Substitutions in a minibinder against a plant NYN domain protein

The target is an NYN domain-containing protein from Pentapetalae, a large group of flowering plants.

Target sequence: MAHPATSSSGLSSESSEQIEKPKESRNMKGTLSLSPQVPDATQGPVAIFWDIENCPVPSNVHPEDVAGNIRMALRVHPVIKGLVTMFSAYGDFNAFPRRLREGCQRTGVKLIDVPNGRKDAADKAILVDMLVFALDNPQPSSIMLISGDVDFSPALHILGQRGYNAILVIPARVSVSSALCNAGSFVWDWPSVA

The starting binder is a helical miniprotein of 82 residues: MKTEEQRKENAEFLREILYAQFNFAIGDPKSYSLQKKMAKLYLKRNGASSIEELNEDKLFPLLTILHDSDDDLEEIIKEYEQ

Backbone model:
Amino acid sequence: MAHPATSSSGLSSESSEQIEKPKESRNMKGTLSLSPQVPDATQGPVAIFWDIENCPVPSNVHPEDVAGNIRMALRVHPVIKGLVTMFSAYGDFNAFPRRLREGCQRTGVKLIDVPNGRKDAADKAILVDMLVFALDNPQPSSIMLISGDVDFSPALHILGQRGYNAILVIPARVSVSSALCNAGSFVWDWPSVA
Amino acid sequence: MKTEEQRKENAEFLREILYAQFNFAIGDPKSYSLQKKMAKLYLKRNGASSIEELNEDKLFPLLTILHDSDDDLEEIIKEYEQ
Repeated sequence: MAHPATSSSGLSSESSEQIEKPKESRNMKGTLSLSPQVPDATQGPVAIFWDIENCPVPSNVHPEDVAGNIRMALRVHPVIKGLVTMFSAYGDFNAFPRRLREGCQRTGVKLIDVPNGRKDAADKAILVDMLVFALDNPQPSSIMLISGDVDFSPALHILGQRGYNAILVIPARVSVSSALCNAGSFVWDWPSVA
Repeated sequence: MKTEEQRKENAEFLREILYAQFNFAIGDPKSYSLQKKMAKLYLKRNGASSIEELNEDKLFPLLTILHDSDDDLEEIIKEYEQ
């Protein structure tokens, strides 16, 4: 295979020779940083829905760092550019340590207490809030769902068909089905972003 | 304030979610049998013969009920049948 074009395009484009282009020449290097993108408030908002019982804070992570880690992962995302306007964590908070609850509250994570303690109760609350968000915020809004529950797959597919970006964040467990993973527009591993 | 067109679009969105979530596990013939029973009772109580007759305000509560666990849904069904 001979693809001389590839090598040719590798020639130095360092046109940053000194130049006399004083006018501005703003070099791309300054405007295009390699990764982080500035949030774009003209894009629809981003809402984050965290099933904290299915995706608990990893043992090597302090609860107060979770929200910042997730927001930073979004800032480097190549497609999602809106501002995070909702960040909710769902669980039976009588069963969680005070340090976890306070770490979330101090970092802008809204705590939604689901006293039943059952996974199904949190799943219902998440679905309700996610659909309220979608009904109140037309595309191109974005949803991040932090859960491995396959029951969300149909909703994520329909949100994607209607132009919402769906970021699925899944636990490292073997039980996460391919149907759920295929429903997300983007799929991340919870330990990698928490 | 939502417009009437937005309310219709929202109702269509909720119906798509209901259909897709309700019919997700097609390989098991017993899948969603409680949800199907609950939906029929809910439609009857609201004077509707299909989910297409429900507006956004009636579709959203149905969707939330159908996501209850099987045990909780059986209790709700018993209450609707009394």

The site lies mainly on two helical stretches of the target, K124 to D136 and D151 to R162. It combines nonpolar side chains, including L127, V128, L131, L135 and I158, with charged ones such as K124 and R162. The binder faces it with its first and third helices.

All structures here are computed, and each effect on binding is estimated from the modelled interface rather than measured. Each mutant is compared with the parent, the best design up to that point. Substitutions are always in the binder.

1. N10->L lowers the predicted affinity. In the parent, N10 of the first helix rests against target L135, but the mutant cannot be placed reliably on the target. Leucine might seem a natural partner for another leucine, so the result suggests that the small, polar amide offers something besides nonpolar contact.

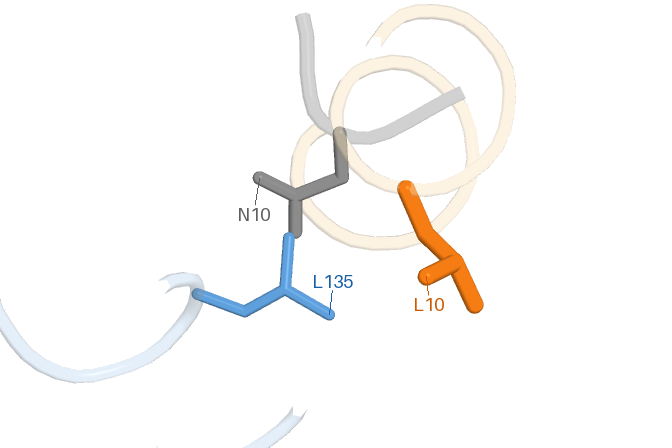
N10->L beside target L135, with the old side chain in gray, the new one in orange and target residues in blue. Throughout, dashed lines are the polar contacts of just the one model drawn; the discussion ignores those that don't recur across predictions.

2. F13->Q is expected to give a weaker binder. The parent's ring, also on the first helix, lies among target L131, A134, L135, I158, L159 and R162. The mutant's position is uncertain, but a polar amide is probably a poor occupant of this largely hydrophobic pocket.

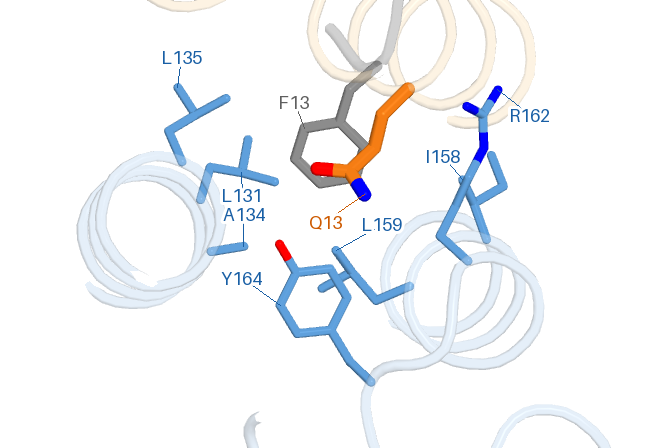
F13->Q with target L131, A134, L135, I158, L159, R162 and Y164.

3. S69->D leaves the predicted affinity about the same. This loop serine only grazes target D120, and aspartate brings a like charge close to it. Elsewhere, binder F24 loses contact with target P154. Neither change seems to matter much, and the parent is kept.

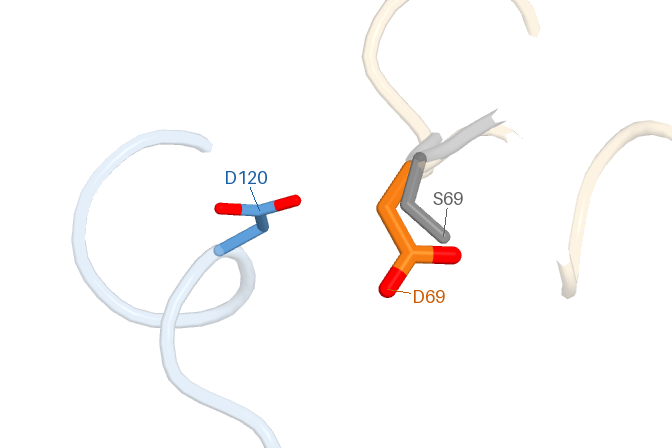
S69->D near target D120, with the old binder laid onto the new pose.

4. With D68->A, predicted affinity is lower. D68, in the loop after the third helix, forms a salt bridge with target K124, which alanine cannot do. The mutant has no dependable modelled pose, but losing that charge pair is the likely cost.

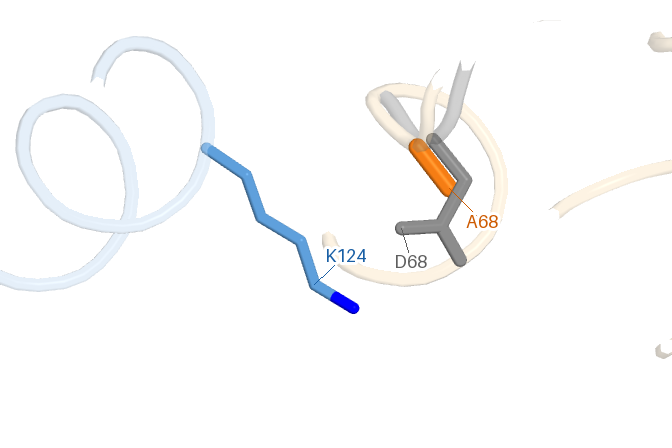
D68->A near target K124, with the mutant laid onto the parent's pose.

5. N10->H makes an expected weaker binder. The model no longer settles on an arrangement, so it cannot show what replaces the asparagine's contact with target L135. Histidine is polar and leucine is not, yet both fare worse, which points to a need for asparagine's particular size or hydrogen-bonding geometry.

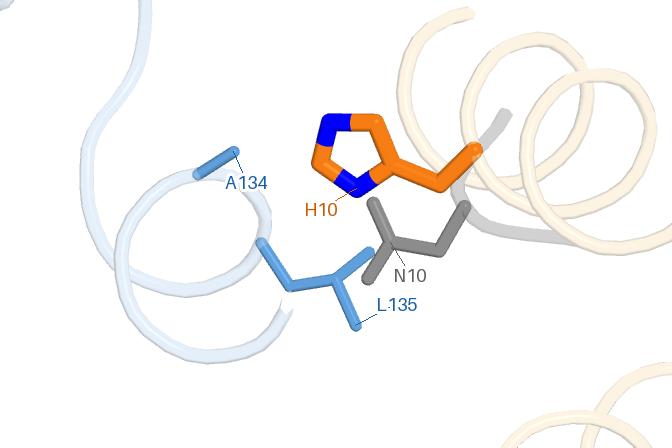
N10->H with target A134 and L135.

6. E12->K lowers the predicted affinity. E12, on the first helix, makes only marginal contact with target R162, and the mutant's placement is unreliable. Reversing the charge plausibly turns attraction to the arginine into repulsion, an effect that needs no close packing.

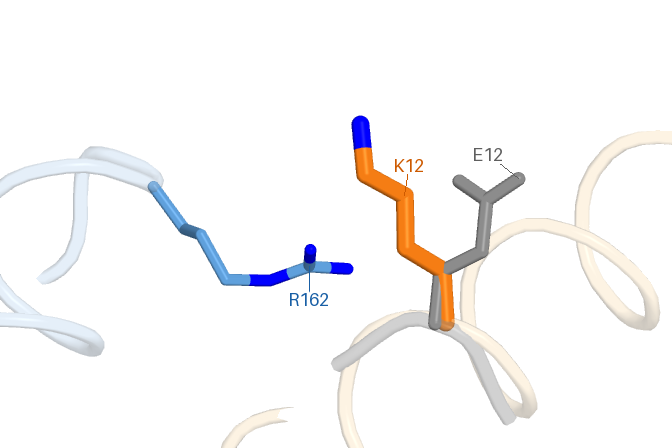
E12->K near target R162.

7. H67->F raises the predicted affinity. On the third helix, phenylalanine contacts the same target residues as histidine, K124 and L127, but its nonpolar ring probably suits the leucine and the lysine's carbon chain better. Elsewhere, binder D72 gains a salt bridge with target R118, while binder F24 leaves target P154. This mutant becomes the parent.

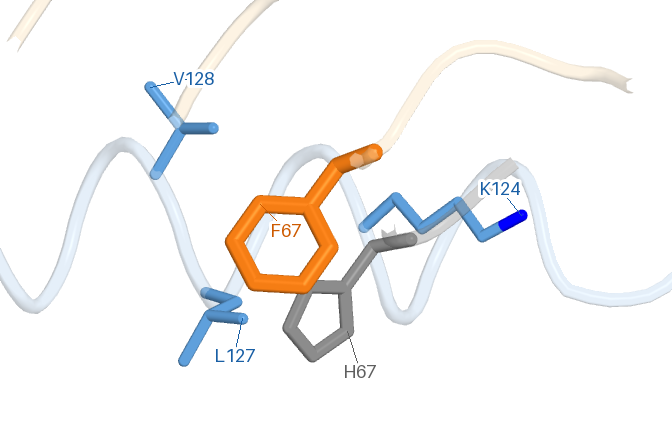
H67->F with target K124, L127 and V128.

8. F60->V is expected to bind more weakly. In the current parent, this third-helix ring lies against target V132 and L135, whereas valine only just reaches L135. The bridge from binder D72 to target R118 also disappears. Valine is hydrophobic but apparently too short to cover this patch.

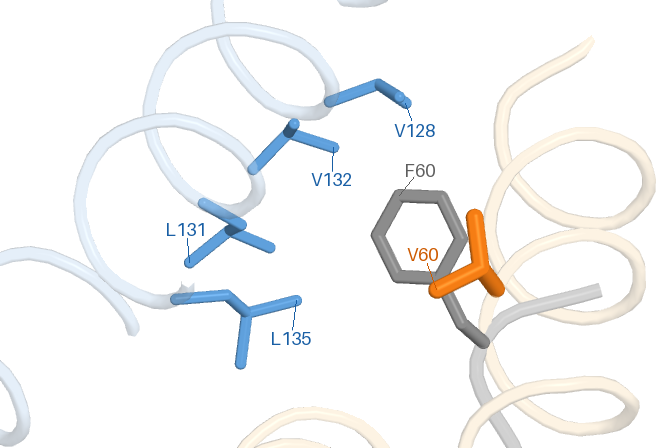
F60->V with target V128, L131, V132 and L135.

9. For T64->Y, predicted affinity is lower. Threonine on the third helix touches target V128, and tyrosine keeps that contact while also reaching K124. The contacts do not explain the decline, but they show that touching more of the target need not improve a design.

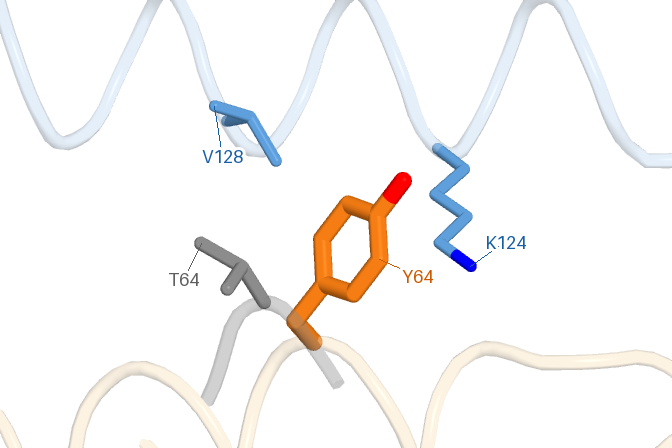
T64->Y with target K124 and V128.

10. L63->Q is expected to be a much weaker binder. L63 extends from the third helix onto target L131, in the middle of the nonpolar surface. No trustworthy pose emerges for the mutant. Glutamine would probably bury its amide here without hydrogen-bond partners to make up for the water it sheds.

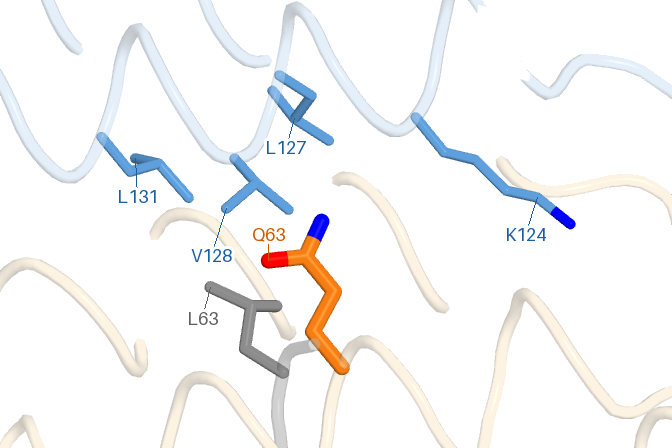
L63->Q with target K124, L127, V128 and L131.

11. L14->F sharply lowers the predicted affinity. The first-helix leucine sits against target L135, and with phenylalanine the complex is no longer well defined. Both side chains are hydrophobic, so shape is the likelier problem: a broad, rigid ring may not fit where leucine does.

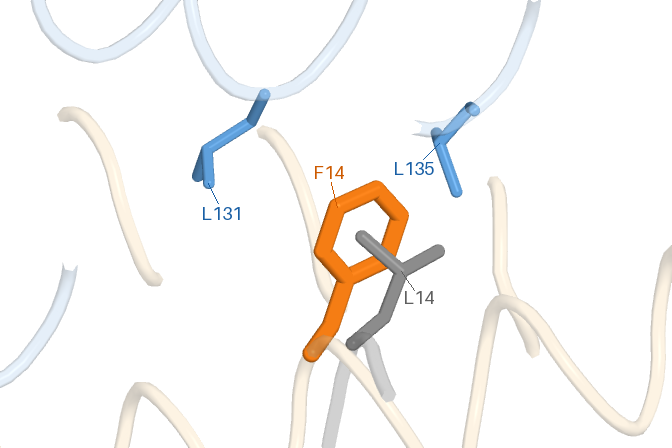
L14->F with target L131 and L135.

12. With F13->Y, predicted affinity is far lower. The only addition is a hydroxyl on the ring that sits in the pocket around target L131, L135 and L159. The mutant's pose is uncertain, but the hydroxyl may crowd the pocket or lack a partner. As with glutamine, a polar group seems unwelcome.

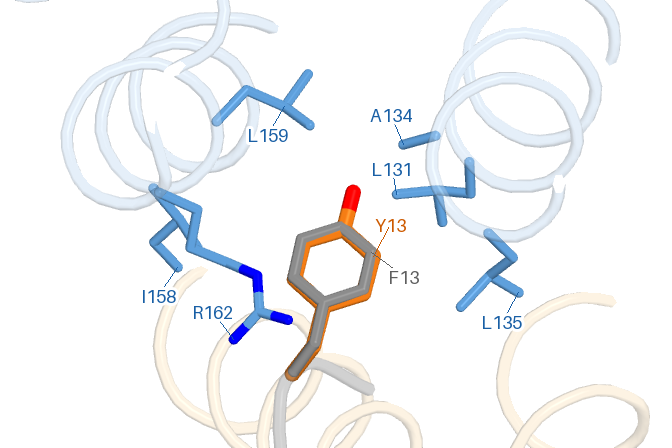
F13->Y with target L131, A134, L135, I158, L159 and R162.

13. E9->S leaves the predicted affinity essentially unchanged. Glutamate and serine both merely brush target R162 from the first helix. This peripheral charge appears dispensable, and the parent stays as it is.

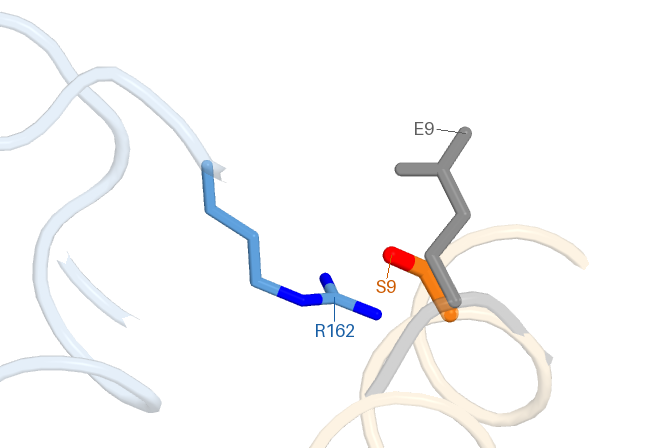
E9->S near target R162.

14. E16->W gives a far weaker expected binder. From the first helix, E16 both leans on target I158 and forms a salt bridge with R162. The mutant cannot be positioned with confidence. Tryptophan removes the charge and adds considerable bulk, and either could be responsible.

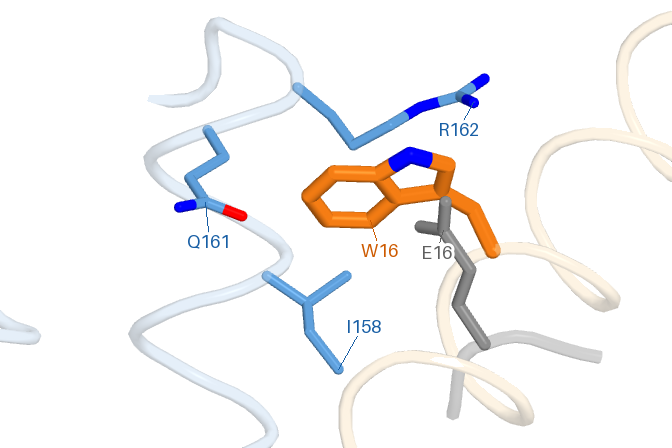
E16->W with target I158, Q161 and R162.

15. I17->F has little effect on the predicted affinity. Isoleucine on the first helix contacts target L131, A155 and I158, while phenylalanine keeps L131 and A155 and exchanges I158 for L127. One hydrophobic contact seems to offset the other, and the parent retains isoleucine.

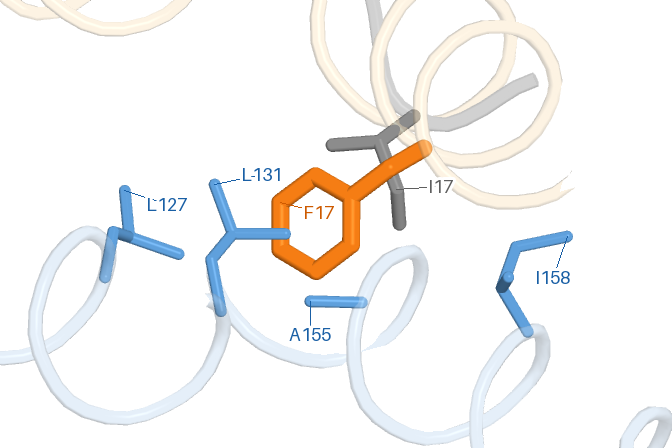
I17->F with target L127, L131, A155 and I158.

16. Q21->Y makes the predicted affinity much higher. Glutamine, late in the first helix, touches target P154 and hydrogen-bonds to the backbone of A155. Tyrosine keeps both interactions, adds packing against L127 and A155, and gains a hydrogen bond to the backbone of D151. The likely advantage is a ring that covers nonpolar surface while its hydroxyl finds polar partners. This mutant is the new parent.

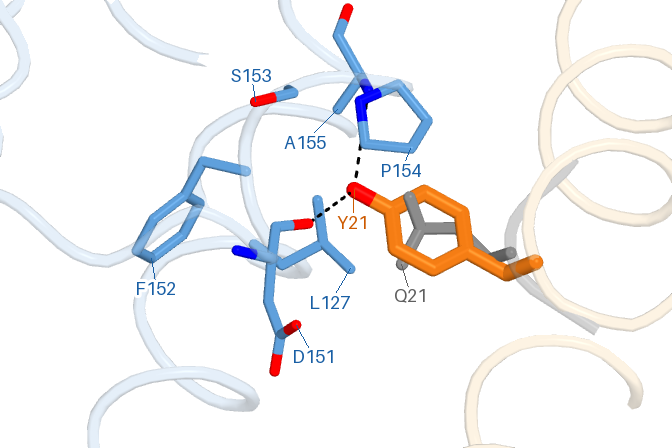
Q21->Y with target L127, D151, F152, S153, P154 and A155.

17. F13->M is expected to be a stronger binder. Methionine keeps contact with target L135 and R162 but gives up L131, A134, I158 and L159, and binder I17 loses target A155. Meanwhile, binder K2 and Q6 gain hydrogen bonds to the backbone of target L135, and binder E12 gains a salt bridge with R162. A flexible side chain that, unlike glutamine or tyrosine, has no strongly polar group may let the first helix settle more favorably. The substitution is kept.

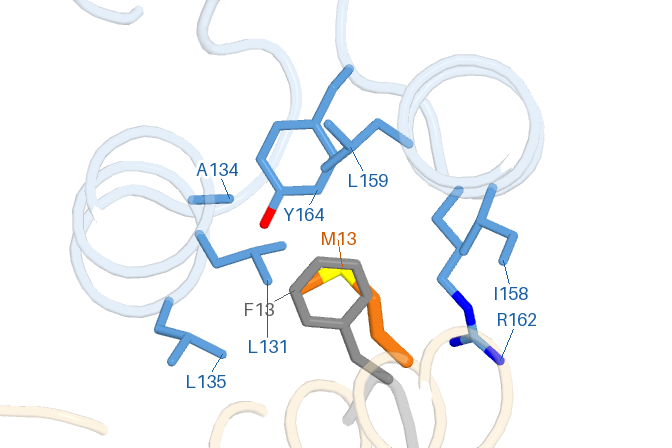
F13->M with target L131, A134, L135, I158, L159, R162 and Y164.

The best design overall carries H67->F/Q21->Y/F13->M. Its predicted affinity is far higher than that of the starting binder, and its interface is modelled with confidence.

Final sequence: MKTEEQRKENAEMLREILYAYFNFAIGDPKSYSLQKKMAKLYLKRNGASSIEELNEDKLFPLLTILFDSDDDLEEIIKEYEQ

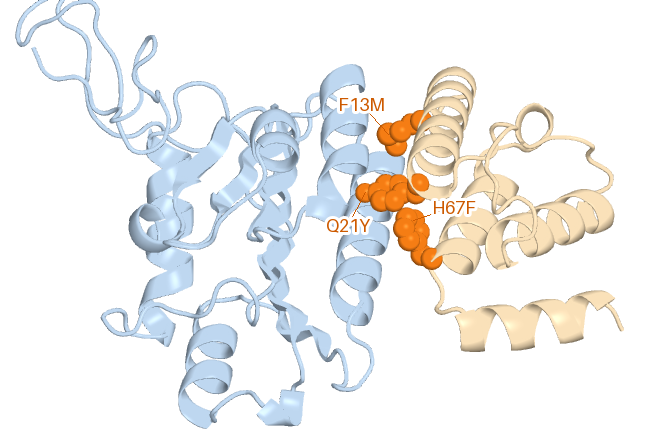
The final complex, with the target in pale blue, the binder in pale orange and side chains that differ from the start as orange spheres.

The predictions favor a binder that covers the target's nonpolar surface with well-fitted hydrophobic side chains. These are M13 and L14 against target L135, I17 and L63 against L131, F60 against V132 and L135, and F67 against K124 and L127. Tyrosine is favored at binder position 21, where it combines packing on target P154 and A155 with hydrogen bonds to the backbone of D151 and A155.

Around this core, the models favor acidic residues opposite the target's basic ones: E12 and E16 at R162, D68 at K124 and, though not tested directly, D72 at R118. Asparagine is preferred at binder position 10, and in the final model it joins binder K2 and Q6 in hydrogen-bonding to the backbone of target L135.

Binder positions 9 and 69 tolerate the changes tried, and position 17 accepts an aromatic ring. The predictions argue against polar groups at positions 13 and 63, a short side chain at 60, bulky rings at 14, 16 and 64, and removing or reversing the negative charges at 12, 16 and 68.